# An antibody Fv against a RelE/ParE family toxin

A tryptophan on a target helix anchors this binding site, with a phenylalanine and several acidic side chains around it. The target is a type II toxin-antitoxin system RelE/ParE family toxin from Actinomyces.

Target sequence: MSAEIVYSTDALVDLDEAWDFTVETSGDPDLAFQQVDALLEAVEGTRSYPLAGSRLDVVVGTPTDSRYVVAGRLLAVYSIEEHFIRVDRIFDTRQDWVSVLVRRG

Starting Fv: VH: QVQLVQSGAEVKKPGASVKVSCKAFGYTSTSRWIHWVRQAPGQGLEWVGWIIYKYGFPNYAQKFQGRVTMTRDTSISTAYMELSRLRSDDTAVYYCARQDFGSGGGSSSYYWGQGTMVTVSS VL: DIQMTQSPSSVSASVGDRVTIACRASQSISNLLNWYQQRPGKAPQLLIYAASNLQSGVPSRFSGSGSGTDFTLTINSLQPEDFATYYCQQDARVRYTFGGGTKLEIK

Predicted starting complex, target first:
Amino acid sequence: MSAEIVYSTDALVDLDEAWDFTVETSGDPDLAFQQVDALLEAVEGTRSYPLAGSRLDVVVGTPTDSRYVVAGRLLAVYSIEEHFIRVDRIFDTRQDWVSVLVRRG
Amino acid sequence: QVQLVQSGAEVKKPGASVKVSCKAFGYTSTSRWIHWVRQAPGQGLEWVGWIIYKYGFPNYAQKFQGRVTMTRDTSISTAYMELSRLRSDDTAVYYCARQDFGSGGGSSSYYWGQGTMVTVSS
Amino acid sequence: DIQMTQSPSSVSASVGDRVTIACRASQSISNLLNWYQQRPGKAPQLLIYAASNLQSGVPSRFSGSGSGTDFTLTINSLQPEDFATYYCQQDARVRYTFGGGTKLEIK
């Protein structure tokens, strides 16, 4: 049984920002398309294997059940709920995303 | 050849909702984005939003946030745009346009539907 | 959102003329500017992408130039089928925007 995937409002905003950053730094909207597709495919894989993502608590050093998946230069932080997977945040791996998560805490 | 066929014209009263469909025929890549663009009579083009067809992931123009919903049904190769709380200034032709990014070339291809006239009048 | 301003809003010209249409972005979009042609009663069609690249099948009488905020579409030696409305559109941001259009009418 595959889980449903839901994107939080924060994750939607994050993805818009990651898109714009990719276009700004590369000058190539097709690269932004490709990077988003790769990330969404990695997120889709969590339907079948929710626990395959890396543990977030190891990286942030505070208790959390959240996990993350990486695809190229993007990553998605997600939570496993009873009937669905929620993507909480999306980051570019080149940014200091761990500090963003800890400080917003 | 890729062809997009949209649902027929609609007449609605203010306050109602409309749902326009866009069905794709022909060979398609797995990585495609469906745009919705509208054009009021005698006016220019206005981008409404897009949906990443494969994942059902939408992005809407700020003007339409809260009134538009874009979905798709992969089993019948169809994308949808629903606009709620209609007003007379929503009267327009609504187009779907499919954007495929290049297979190793970096350029995009665009395929347009024939348009769907939506008229909102009391 | 990035605002796109086209000028002029309309142009009257004859077959064989050279026409230039301008598009200005409210902030820099590098070269990420597309041009569309819309014939009466038809859906728009892409002419030029990334400011200056002709889409496959577009005649060489069409050309585009510009970078940053100021862009130009030029049509050399107008043909009868070129009388249409032209739109610029930016894809530098995830939320696309169009210019207001330039209607090219036969004189």

All structures and binding effects here are computed estimates that await experimental testing. Numbering runs sequentially along each chain and follows no antibody scheme. Each trial modifies the incumbent, the best design so far.

## The aromatic patch and its acidic neighbours

Q: In trial 1, what is the binding outcome of heavy-chain W33D, which replaces a CDR-H1 tryptophan resting against target Trp19 and Phe33?

A: A large predicted reduction. The variant finds no reliable pose, probably because a small, charged aspartate cannot cover two aromatic rings.

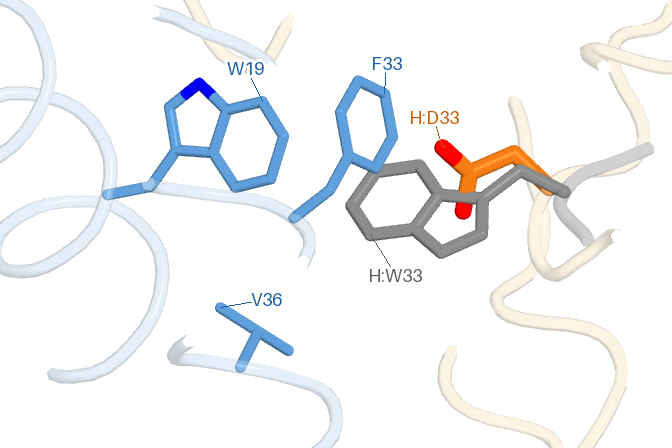
Heavy-chain W33D overlaid on the earlier pose near target Trp19, Phe33 and Val36, with the old side chain gray, the new one orange and target residues blue. Only one of the repeated predictions is pictured each time, with dashes for its possible hydrogen bonds; the discussion ignores those that don't recur across predictions.

Q: Light-chain Arg93, in CDR-L3, lies against target Asp20. Does trial 2, R93Y, tend to improve or spoil binding?

A: It is predicted to spoil it badly, leaving the docking uncertain. A neutral ring presumably forfeits arginine's attraction to this acidic surface.

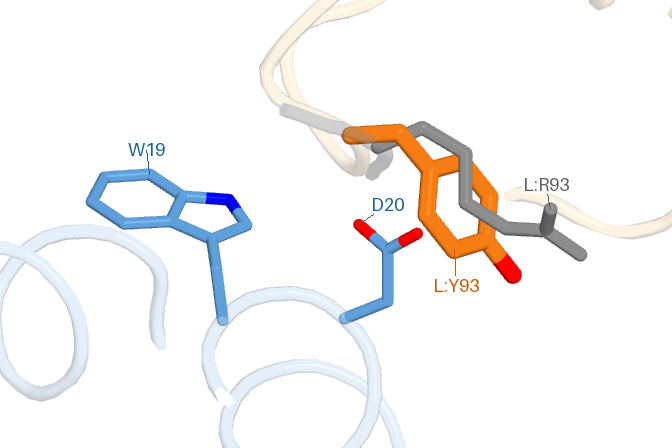
Light-chain R93Y overlaid on the earlier pose, beside target Trp19 and Asp20.

Q: Trial 3 pairs heavy-chain S107D, at a CDR-H3 serine grazing target Asp30, with light-chain R95K, at an arginine salt-bridged to target Asp16. How does recognition respond?

A: Modelled recognition suffers greatly, and no dependable pose emerges. The new aspartate may repel target Asp30, or lysine may bridge less well than arginine.

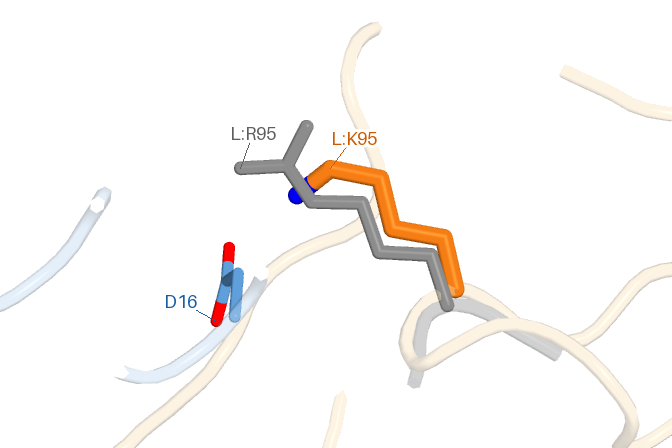
Light-chain R95K overlaid on the earlier pose, beside target Asp16.

Q: Trial 4 combines heavy-chain W33S, Y55S and G106D. The tryptophan covers the aromatic patch, and the glycine skims target Asp30. The CDR-H2 tyrosine hydrogen-bonds to the side chain and backbone of target Asp37 and lies along Leu40, Glu41 and Glu44. Would this variant be preferred?

A: No, the incumbent is predicted to bind far better. The variant cannot be placed with confidence. Losing two large rings and adding an acid near another could each contribute.

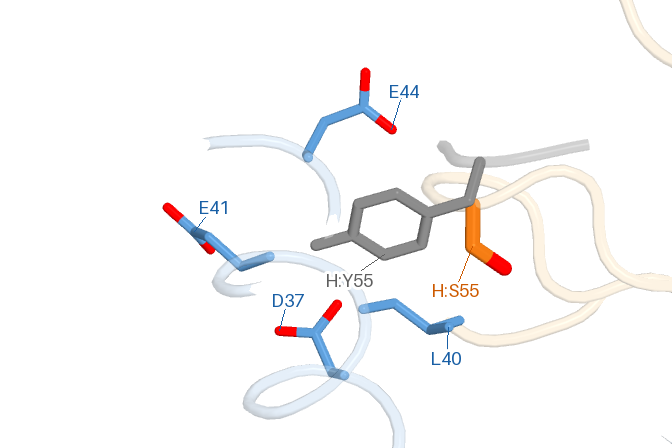
Heavy-chain Y55S overlaid on the earlier pose, with target Asp37, Leu40, Glu41 and Glu44.

Q: What comes of trial 5, heavy-chain W33Q and Q99V, which replaces the same tryptophan and a glutamine lacking any stable target contact?

A: A large computed reduction, with no settled pose. Every polar replacement for heavy-chain Trp33 fares poorly, suggesting that its ring matters, though only W33D is tested alone.

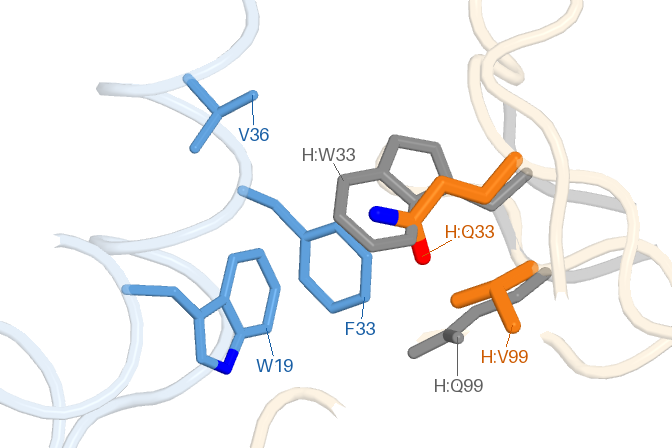
Heavy-chain W33Q and Q99V overlaid on the earlier pose, with target Trp19, Phe33 and Val36.

Q: Trial 6 returns to the arginine beside target Asp20. Does light-chain R93T help or harm binding?

A: It is expected to harm it severely, and the pose is unresolved. A small neutral residue fares like the bulky tyrosine, pointing to a need for arginine's charge or reach.

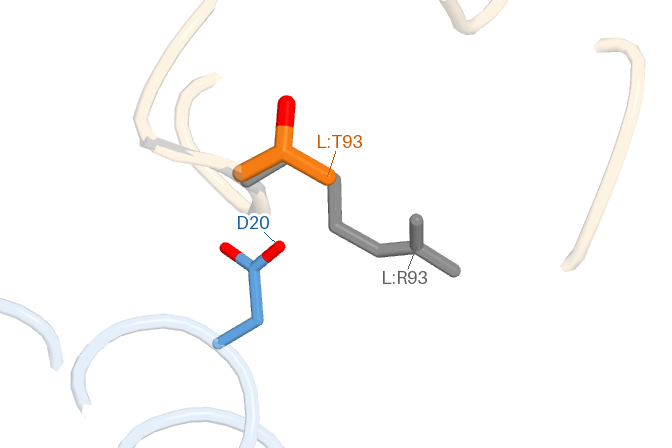
Light-chain R93T overlaid on the earlier pose, beside target Asp20.

## Across the helical face

Q: Heavy-chain Phe57 sits among target Tyr7, Leu12, Leu15 and Leu40, while light-chain Leu32 meets target Gly27 and Pro29. How does trial 7, heavy-chain F57Y with light-chain L32Y, affect recognition?

A: Predicted recognition suffers sharply, with no trustworthy pose. A hydroxyl may be unwelcome among the leucines, or the light-chain ring may crowd the target.

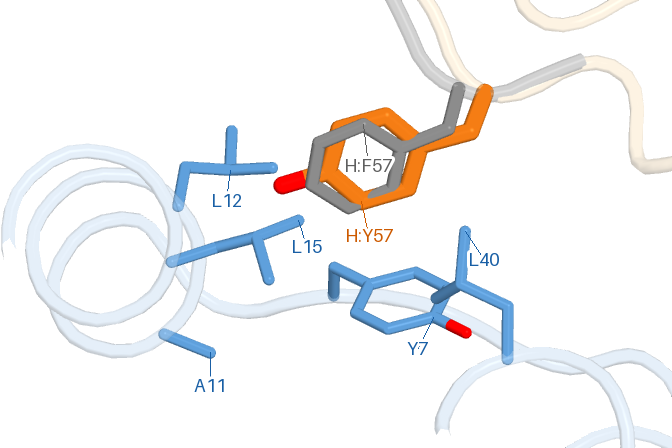
Heavy-chain F57Y with target Tyr7, Ala11, Leu12, Leu15 and Leu40.

Q: Trial 8 makes heavy-chain G106Y, at the fringe of target Asp30, and light-chain R93H, against target Asp20. Would it be chosen over the incumbent?

A: No, the incumbent binds far better in the model. The variant's placement is uncertain. Mostly neutral histidine fits the idea that arginine's charge matters, although replacing a flexible glycine could also hurt.

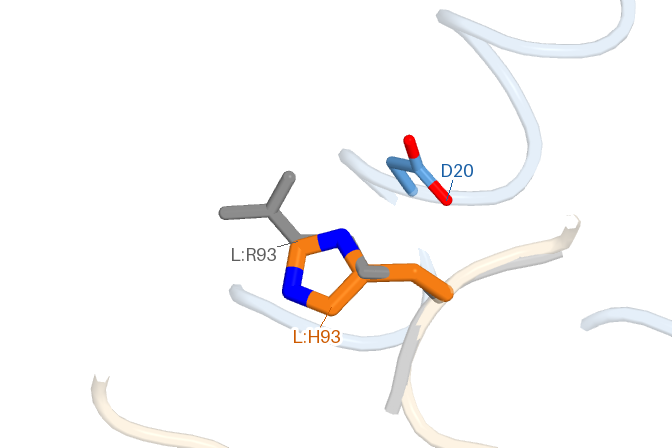
Light-chain R93H overlaid on the earlier pose, beside target Asp20.

Q: In trial 9, heavy-chain Y55G removes the ring bonded to target Asp37, and light-chain D91G removes an acid brushing target Val23 and Pro29. What is the outcome?

A: A reduction in predicted binding, without a clear pose. Losing the tyrosine's contacts is a plausible cause, but neither swap is isolated.

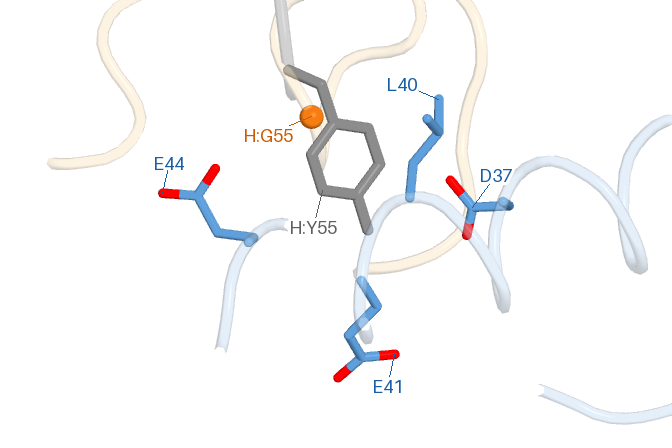
Heavy-chain Y55G with target Asp37, Leu40, Glu41 and Glu44.

Q: Heavy-chain Phe101, in CDR-H3, leans on target Phe33. Does trial 10, F101D, improve or spoil binding?

A: It is predicted to spoil it. No firm pose results, perhaps because the swap trades nonpolar packing for a negative charge near target Asp30.

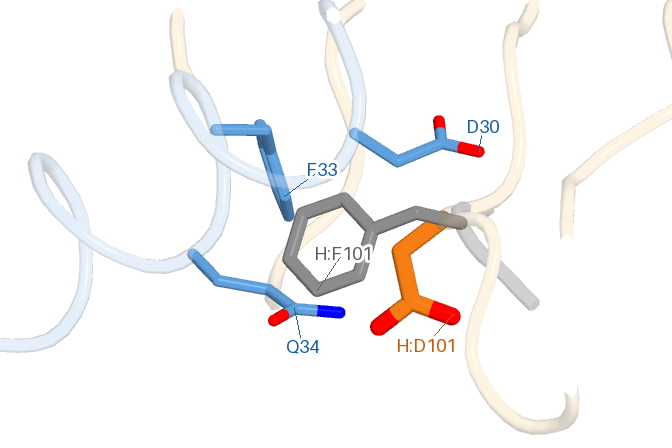
Heavy-chain F101D with target Asp30, Phe33 and Gln34.

Q: Trial 11 joins heavy-chain R32Y, at a position without lasting target contact, to light-chain V94S. The valine touches target Asp16 and Trp19, and its backbone hydrogen-bonds to target Asp20. What happens to recognition?

A: Modelled recognition improves greatly, and both swaps enter the incumbent. Light-chain Ser94 gains a hydrogen bond to target Asp16 and keeps the other contacts, so a hydroxyl seems to suit this acidic spot. Heavy-chain Tyr32 makes no lasting contact either, but it could help indirectly.

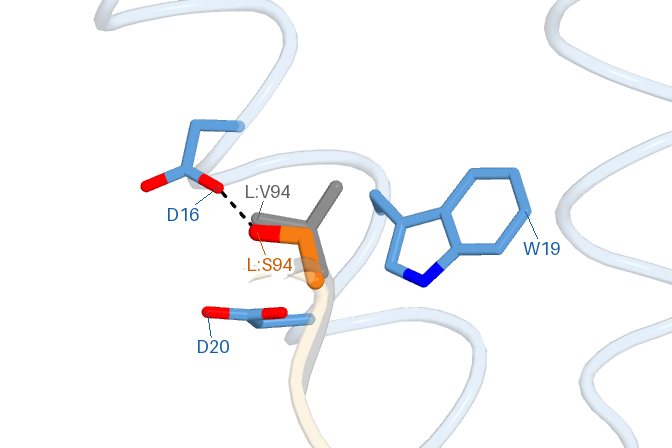
Light-chain V94S with target Asp16, Trp19 and Asp20.

## CDR-H2 and the surface around target Leu40

Q: Trial 12 makes heavy-chain F57V, shrinking the side chain among target Tyr7, Leu12, Leu15 and Leu40. Would this variant be preferred?

A: Yes, it is predicted to bind better and becomes the incumbent. Valine retains only target Tyr7 and Leu40. The contacts alone do not explain the gain, though a compact side chain may fit more easily.

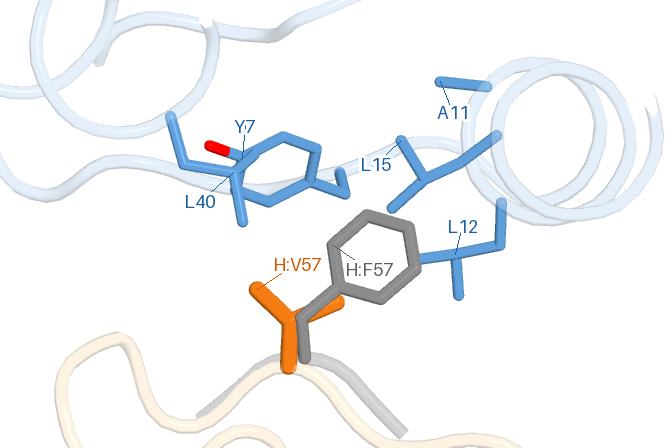
Heavy-chain F57V with target Tyr7, Ala11, Leu12, Leu15 and Leu40.

Q: Trial 13 makes heavy-chain S31M, Y55W and G102H. The serine touches target Phe33, the tyrosine now hydrogen-bonds to target Glu41 as well as Asp37, and the glycine grazes target Asp30. What is the binding outcome?

A: A large predicted reduction. Heavy-chain Trp55 still bonds to the target's Asp37 side chain but loses the bonds to its backbone and to Glu41. Heavy-chain Lys54 moves its salt bridge from target Glu41 to Asp37. Added packing by heavy-chain Met31, Trp50 and Ile52 apparently cannot compensate.

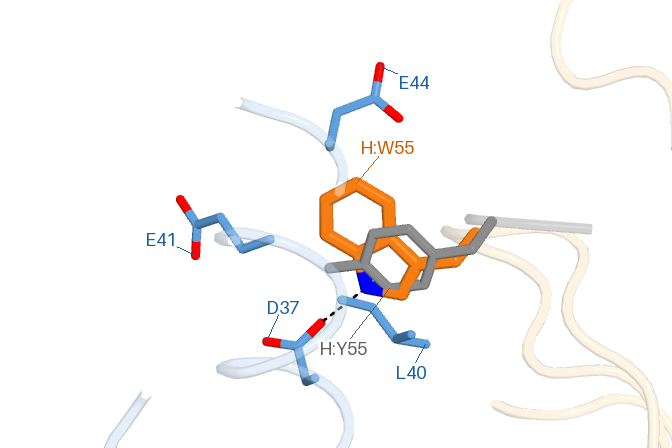
Heavy-chain Y55W with target Asp37, Leu40, Glu41 and Glu44.

Q: Trial 14 combines heavy-chain Y55W with heavy-chain I52L, at a residue skimming target Val36 and Leu40, and light-chain S94N, at the serine bonded to target Asp16. Does this help or harm binding?

A: It is computed to harm it greatly. The tryptophan loses the same hydrogen bonds, and heavy-chain Lys54 switches partners again. Heavy-chain Leu52 reaches target Phe33, but light-chain Asn94 lacks the bond to target Asp16, and light-chain Leu32 leaves target Pro29. Several of these losses may contribute.

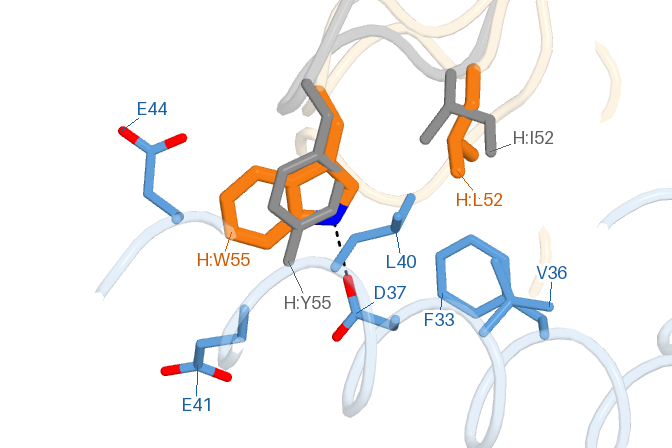
Heavy-chain Y55W and I52L with target Phe33, Val36, Asp37, Leu40, Glu41 and Glu44.

Q: How does recognition change in trial 15, where heavy-chain Y55H replaces that tyrosine and light-chain R95W replaces the arginine bridging to target Asp16?

A: Predicted recognition suffers heavily. Histidine keeps a bond to target Asp37 but loses those to its backbone and Glu41, along with the Glu44 contact. Light-chain Trp95 has no consistent target contact, so either swap could be responsible.

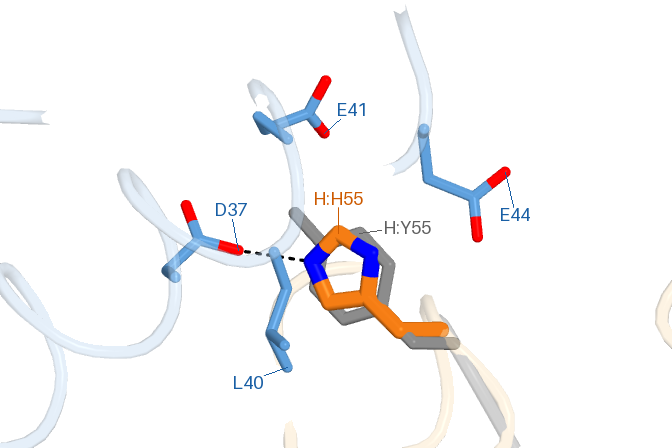
Heavy-chain Y55H with target Asp37, Leu40, Glu41 and Glu44.

Q: Trial 16 changes only the tyrosine bonded to target Asp37 and Glu41. Would heavy-chain Y55R be preferred?

A: No, the incumbent is expected to bind far better. Arginine forms salt bridges with both acids, yet the bond to the target backbone and the Glu44 contact vanish, as does heavy-chain Lys54's bridge to target Glu41. Tyrosine's shape and hydroxyl placement seem to count for more than complementary charge.

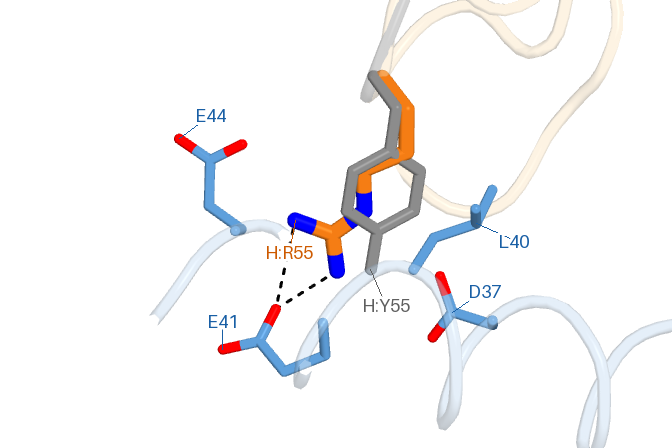
Heavy-chain Y55R with target Asp37, Leu40, Glu41 and Glu44.

## CDR-H3 and target Phe33

Q: Trial 17 makes heavy-chain F101M, G104H and S107I. The phenylalanine now rests on target Asp30 and Phe33. The glycine and serine both graze target Asp30, and the glycine also skims Gln34. What is the outcome?

A: A predicted improvement, and all three swaps are kept. Methionine lies along target Phe33, Gln34 and Asp37, while histidine only brushes target Asp30 and isoleucine makes no stable contact. Heavy-chain Ser31 gains a hydrogen bond to target Asp37, and heavy-chain Trp50 and Ile52 meet target Trp19 and Phe33, respectively. Flexible methionine may let the surfaces settle together, but no single swap can be credited.

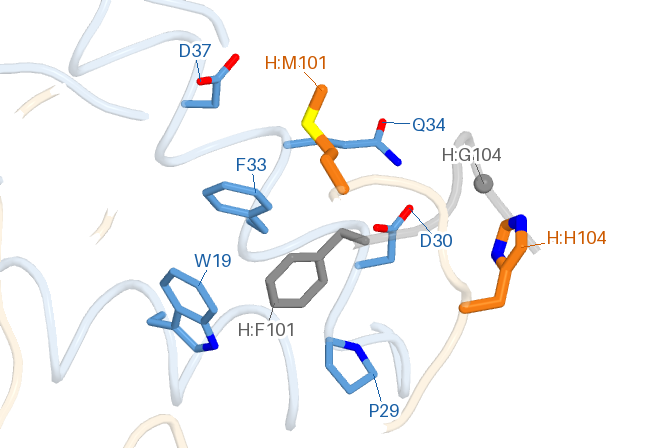
Heavy-chain F101M and G104H with target Trp19, Pro29, Asp30, Phe33, Gln34 and Asp37.

## The whole interface

The trial 17 design is the best overall and is predicted to bind far better than the start. It carries heavy-chain R32Y, F57V, F101M, G104H and S107I, plus light-chain V94S.

Final Fv: VH: QVQLVQSGAEVKKPGASVKVSCKAFGYTSTSYWIHWVRQAPGQGLEWVGWIIYKYGVPNYAQKFQGRVTMTRDTSISTAYMELSRLRSDDTAVYYCARQDMGSHGGISSYYWGQGTMVTVSS VL: DIQMTQSPSSVSASVGDRVTIACRASQSISNLLNWYQQRPGKAPQLLIYAASNLQSGVPSRFSGSGSGTDFTLTINSLQPEDFATYYCQQDARSRYTFGGGTKLEIK

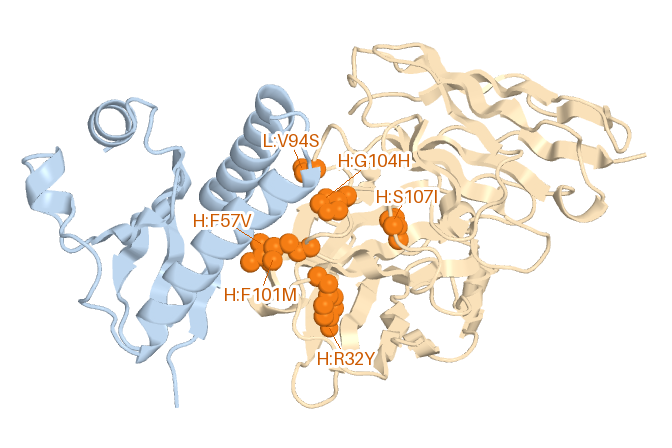
The final complex, with the target pale blue, the binder pale orange and side chains that differ from the start as orange spheres.

On the heavy chain, the predictions favor Trp33 over the target's Trp19 and Phe33, and Tyr55 hydrogen-bonded to target Asp37 and Glu41, with heavy-chain Lys54 bridging to that glutamate. They also favor a compact nonpolar residue at heavy-chain position 57 and a nonpolar one at 101.

On the light chain, they favor Arg93 beside target Asp20 and, with less certainty, a small hydrogen-bond donor at position 94. Light-chain Arg95 seems worth keeping, although it is never swapped alone and its salt bridge is not among the final contacts.

The predictions argue against putting acids in place of the heavy-chain rings at 33 and 101, neutralising light-chain Arg93, or replacing heavy-chain Tyr55, even with another ring or a positive charge.